User: The target is a bacterial rhodanese domain-containing protein, possibly just one domain of it, and the binder is an antibody Fv.

Target: MNILNWLPFGKVPEITVKQLNKTIDHVQILDVRTALEFRQSHIKGAINLPITQFNSAHIAKLNLDPTRPVVTICLSAHRSIPATRQLNKMNFNASQLQGGMREWWRRDQPCVKGD

Starting binder: VH: EVQLVESGGGLIQPGGSLRLSCAASGLEFDFFIASWVRQAPGKGLEWVSVITLIGNTNYADSVKGRFTISRDNSKNTLYLQMNSLRAEDTAVYYCARTLLPLDSWGQGTLVTVSS VL: DIQMTQSPSSLSASVGDRVTITCQASQDIYSRLNWYQQKPGKAPKLLIYDASKLQTGVPSRFSGSGSGTDFTFTISSLQPEDIATYYCQQRRRLPLTFGQGTRLEIK

Where is the site?

Expert: It consists mostly of target loops, notably N63 to P69, with the N88 to S95 stretch on one flank and T23 and H26 on another. Every structure and outcome here is a computed prediction, not an assay result. Binder residues are marked HC (heavy chain) or LC (light chain), unmarked residues are the target's, and numbering is sequential along each chain.

User: In the first round, do I to L at position 33 and I to V at position 54, both HC, make the binder stick better?

Expert: Yes, predicted binding improves, so this becomes the incumbent. In CDR-H1, HC L33 keeps isoleucine's packing on T67 but leaves N93. In CDR-H2, the smaller HC V54 still rests on P13 and N88. Elsewhere, HC F29 comes off T23. These contacts don't explain the gain, and neither substitution can be credited alone.

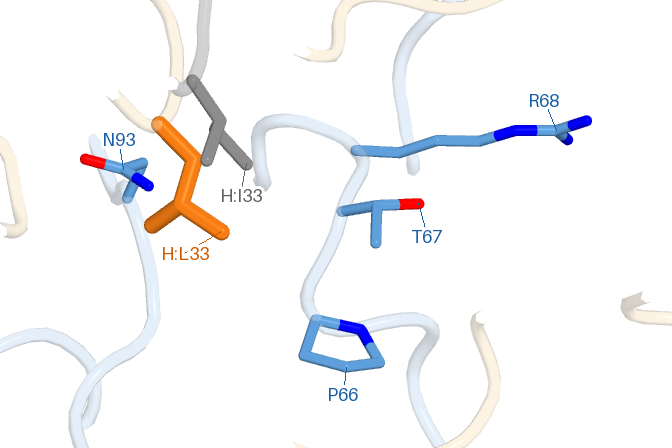
HC I to L at position 33 near P66, T67, R68 and N93, with the old side chain gray, the new one orange and target residues blue. Throughout, dashed lines are the polar contacts of just the one model drawn; only those that persist from model to model count as bonds in the text.

User: Is binding enhanced by L to Q at HC position 33?

Expert: No, it is predicted to be diminished, and the leucine stays. Glutamine packs on N93 instead of T67, and HC F31 loses P69, although HC E28 gains a salt bridge with K22. A nonpolar side chain probably suits the surface around T67 better than an amide.

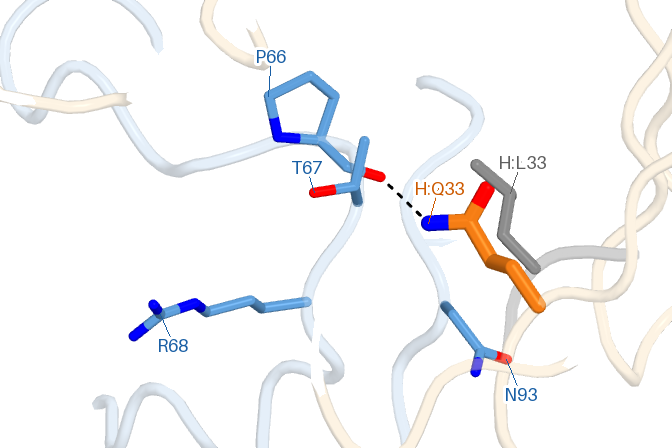
HC L to Q at position 33, with target P66, T67, R68 and N93.

User: I'm thinking about L to G at HC position 102. Worth it?

Expert: Not for binding; little change is expected, and the incumbent stands. This CDR-H3 leucine only grazes H26 and glycine makes no lasting contact, so there seems little to lose.

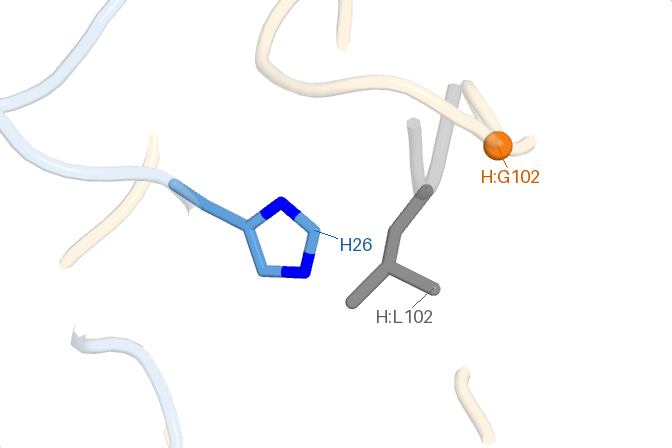
HC L to G at position 102, with target H26.

User: Does it stick better with L to I at HC position 99, L to A at LC position 94 and L to W at LC position 96?

Expert: No, predicted binding is worse, and all are dropped. In the incumbent, HC L99 packs on H26 and P69, while in CDR-L3, LC L96 packs on T67 and LC L94 has no regular partner. The variant cannot be placed reliably on the target, so its contacts are unknown. Tryptophan might crowd T67, but any of the substitutions could be responsible.

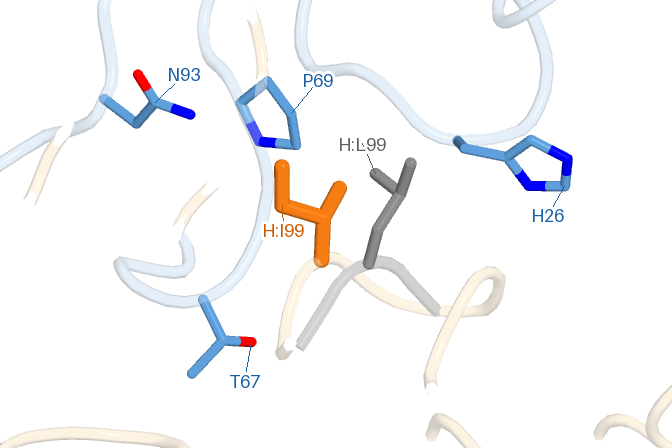
HC L to I at position 99, with target H26, T67, P69 and N93.

User: Is binding enhanced by L to N at HC position 53?

Expert: Yes, the prediction is enhanced binding, making this the incumbent. The CDR-H2 leucine lies against P13 and hydrogen-bonds to N93 through its backbone. Asparagine keeps both, packs on N93, and adds hydrogen bonds to S95 and the A94 backbone. Its amide appears to satisfy polar groups on this strand that leucine cannot. HC F31 also reaches V71, and LC D50 moves away from the like-charged D65, though LC R91 leaves T67.

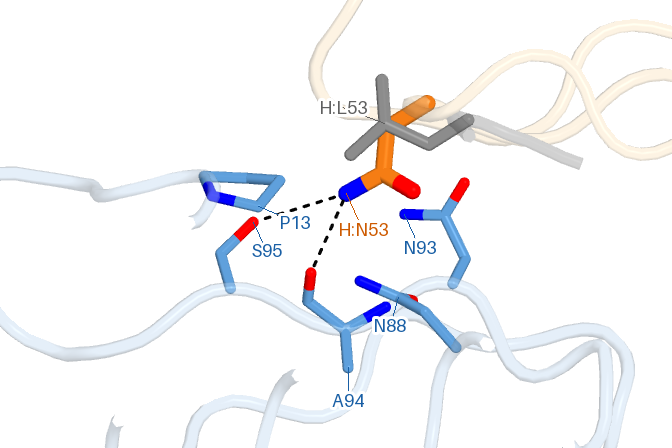
HC L to N at position 53, with target P13, N88, N93, A94 and S95.

User: Is V to H next door, at HC position 54, worth it?

Expert: Probably not; binding is predicted to fall sharply, so valine stays. Valine sits against P13 and N88, whereas the histidine variant yields no trustworthy binding geometry. A spot that accepts valine or isoleucine may not suit a larger, polar ring.

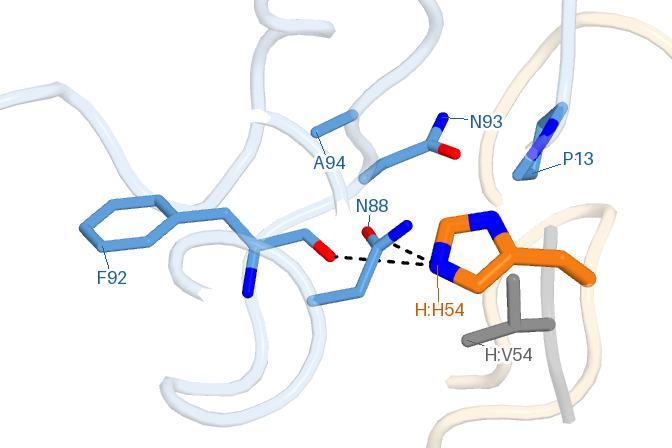
HC V to H at position 54, with target P13, N88, F92, N93 and A94.

User: Does L to D at HC position 99 make it stick better?

Expert: No, modelled binding is worse, and the incumbent holds. The leucine currently packs on T67, while aspartate lies on P69, where its charge is probably poorly compensated. Other contacts suffer too: HC F32 loses T23, HC T52 loses N93, and HC N53 loses its hydrogen bond to S95. LC D50 also returns close to D65.

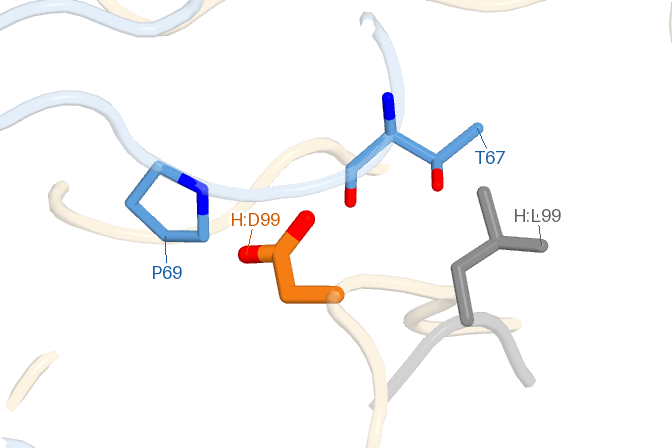
HC L to D at position 99, with target T67 and P69.

User: Is binding enhanced by R to M at LC position 92?

Expert: No, it is essentially unaltered in the prediction, so arginine stays. Both side chains merely brush N63 and P66 from CDR-L3, which suggests the positive charge contributes little.

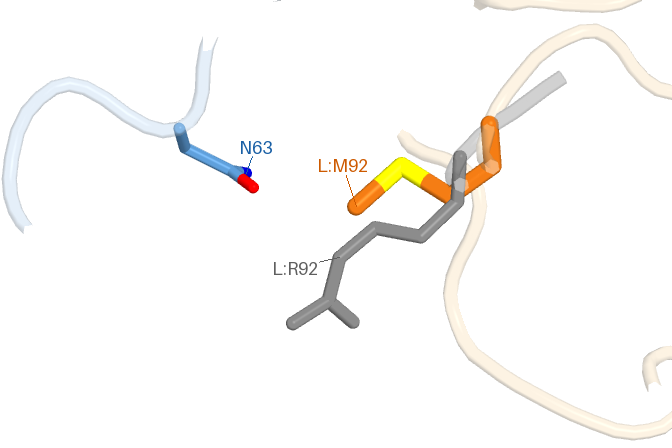
LC R to M at position 92, with target N63.

User: What about R to L at that same LC position 92? Worth it?

Expert: Probably not; binding is predicted to fall, and it is set aside. Leucine skims L64 as well as N63 and P66, but HC F32 comes off T23 and HC N56 loses its hydrogen bond to N91. Since methionine is tolerated, lost charge is an unlikely cause. Leucine's branching may shift the fit, though the local contacts don't show how.

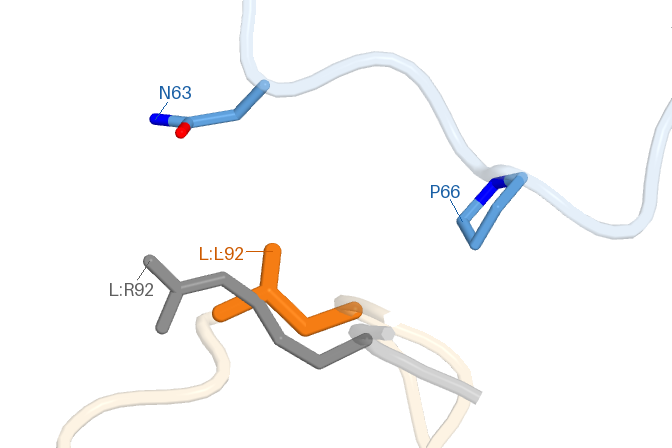
LC R to L at position 92, with target N63 and P66.

User: Does R to H at LC position 91 make it stick better?

Expert: Yes, predicted binding improves greatly, giving a new incumbent. This CDR-L3 arginine forms a salt bridge with D65 but also lies near the positive R68. Histidine packs and hydrogen-bonds against D65, and being largely neutral, it probably relieves that repulsion. CDR-H3 settles differently too: HC T98 packs on T67, the HC L99 backbone hydrogen-bonds to R68, and HC L100 replaces HC P101 on H26. HC F31 lets go of T23.

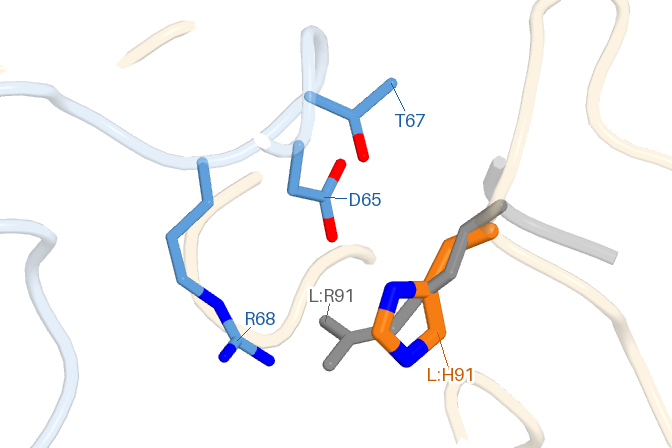
LC R to H at position 91, with target D65, T67 and R68.

User: Is binding enhanced by Y to Q at position 30 with Y to K at position 49, both LC?

Expert: No, it is predicted to be greatly diminished, so both tyrosines stay. In CDR-L1, LC Y30 packs on N63 and hydrogen-bonds to it, while glutamine hardly reaches it. At framework position 49, either residue only grazes H26. HC F31, HC F32 and LC R32 gain contacts, but HC T98 leaves T67, and the backbones of HC L99 and HC L100 lose their hydrogen bonds to R68. That loosening of CDR-H3 may be the cost, though this round cannot separate the substitutions.

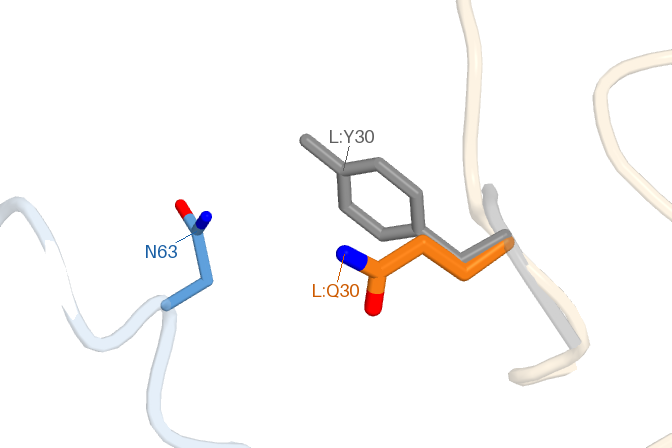
LC Y to Q at position 30, with target N63.

User: I'm thinking about T to A at position 57, L to A at position 99 and L to G at position 100, all HC. Worth it?

Expert: Probably, yes. A gain in binding is predicted, and all three enter the incumbent. Position 57 in CDR-H2 makes no sustained contact either way. Both leucines pack on H26 and hydrogen-bond to R68 through their backbones, and HC L99 also covers P69. Afterwards, HC A99 keeps only H26, while the HC G100 backbone hydrogen-bonds to T67, including its main chain. HC F31 regains T23 and HC F32 packs on P69, as HC P101 and LC L94 leave T67. Smaller residues may let CDR-H3 approach the target loop more closely, but the credit belongs to the set.

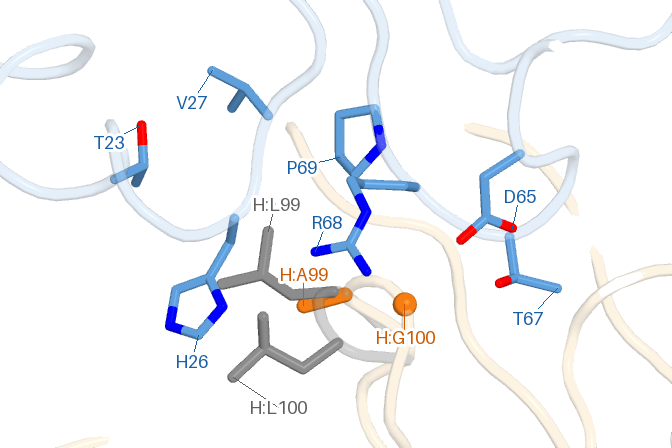
HC L to A at position 99 and L to G at position 100, with target T23, H26, V27, D65, T67, R68 and P69.

User: Does T to Y at HC position 52 make it stick better?

Expert: No, computed binding is worse, so threonine stays. Threonine packs on N93 alone, whereas tyrosine spreads over N91, F92 and N93 and hydrogen-bonds to the N91 backbone. However, HC N56 loses its packing on N91. The ring may displace its CDR-H2 neighbour, so touching more of the target need not help.

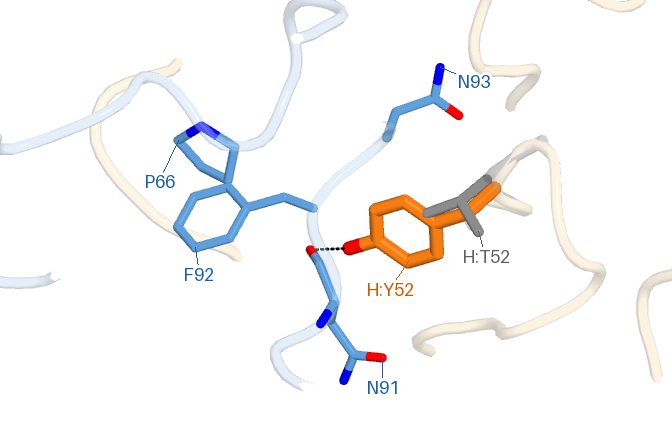
HC T to Y at position 52, with target P66, N91, F92 and N93.

User: Is binding enhanced by R to N at LC position 93?

Expert: No, predicted binding is essentially unaltered, and so is the incumbent. The arginine only skims P66 and asparagine has no stable contact, so this CDR-L3 position looks peripheral.

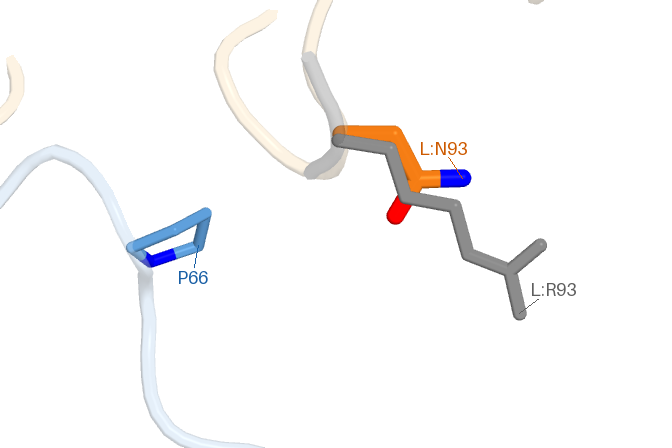
LC R to N at position 93, with target P66.

User: Is T to L at HC position 98 worth it?

Expert: Not for binding; no real change is expected, and threonine is kept. Either CDR-H3 residue packs on T67, so the hydroxyl seems dispensable and the extra bulk unrewarded. HC L33 loses its packing on P69 with little apparent effect.

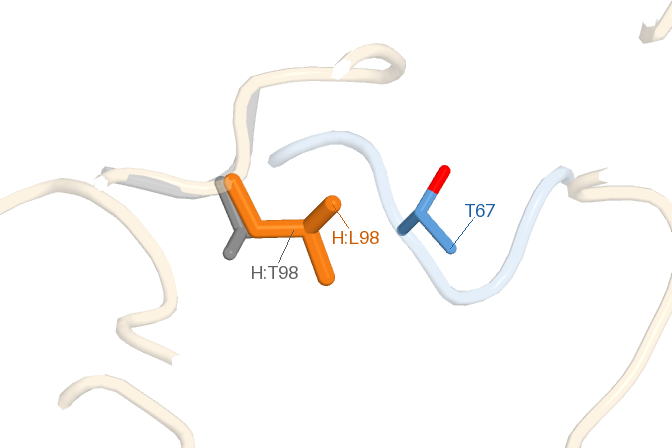
HC T to L at position 98, with target T67.

User: Does Y to S at LC position 30 make it stick better?

Expert: No, predicted binding stays roughly where it was, and the incumbent remains. Serine gives up tyrosine's packing and hydrogen bond with N63, so these apparently matter little. That casts suspicion on the lysine at LC position 49 in the earlier pair, although glutamine differs from serine and the incumbent has changed since.

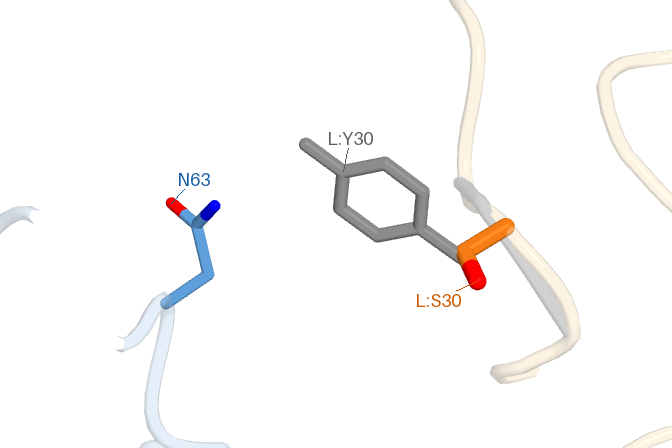
LC Y to S at position 30, with target N63.

User: Is binding enhanced by D to Q at LC position 50?

Expert: No, it is modelled as essentially unaltered, so aspartate stays. This CDR-L2 residue forms a salt bridge with R68, while glutamine only brushes D25 and R68. HC L27 gains packing on K22, and HC L33 loses P69. The bridge may be worth little overall, perhaps because the acidic D65 is nearby.

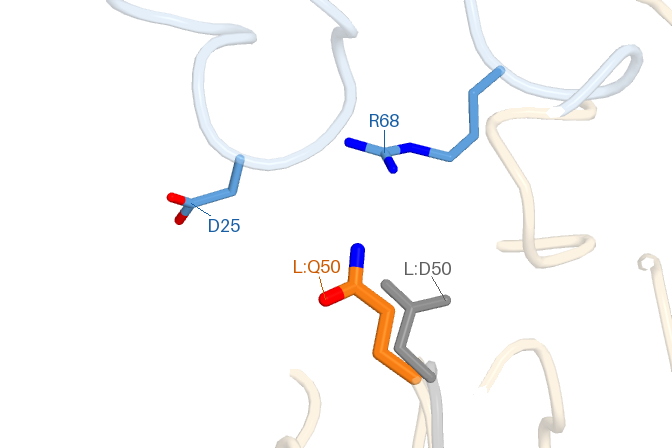
LC D to Q at position 50, with target D25 and R68.

User: Which design is best overall?

Expert: The incumbent from round twelve, which has a confidently modelled interface and is predicted to bind far better than the start. It carries HC L33, N53, V54, A57, A99 and G100, plus LC H91.

Final binder: VH: EVQLVESGGGLIQPGGSLRLSCAASGLEFDFFLASWVRQAPGKGLEWVSVITNVGNANYADSVKGRFTISRDNSKNTLYLQMNSLRAEDTAVYYCARTAGPLDSWGQGTLVTVSS VL: DIQMTQSPSSLSASVGDRVTITCQASQDIYSRLNWYQQKPGKAPKLLIYDASKLQTGVPSRFSGSGSGTDFTFTISSLQPEDIATYYCQQHRRLPLTFGQGTRLEIK

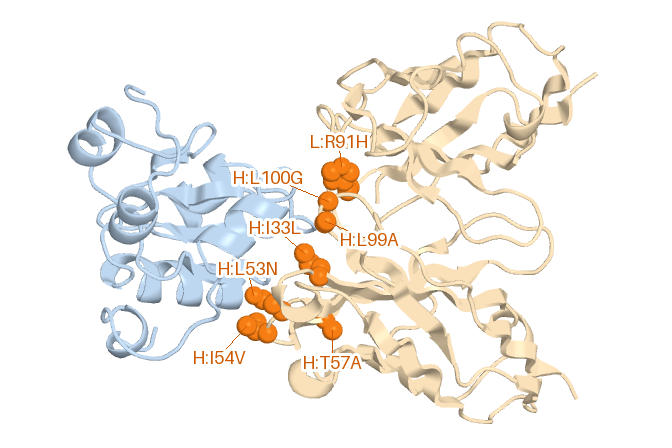
The whole final complex, with the target pale blue, the binder pale orange and side chains that differ from the start as orange spheres.

User: So what does this target want from a binder?

Expert: The predictions favor a close fit around D65 to P69. That means histidine at LC 91 to meet D65 without setting a positive charge beside R68, and nonpolar leucine at HC 33 against T67 and P69. Small residues at HC 99 and 100, tested only alongside HC A57, leave the CDR-H3 backbone bonded to T67.

On the flanks, they favor asparagine at HC 53 for hydrogen bonds along N93 to S95, with compact residues at HC 52 and 54. HC N56 holds N88 and N91, and HC F31 and F32 cover T23 and P69, though these three are never varied. HC 98 and 102 and LC 30, 50 and 93 each tolerate the substitution tried alone.

They disfavor large rings at HC 52 and 54, glutamine at HC 33, aspartate at HC 99 and leucine at LC 92. Also best avoided are LC Q30 with LC K49, and HC I99 with LC A94 and LC W96.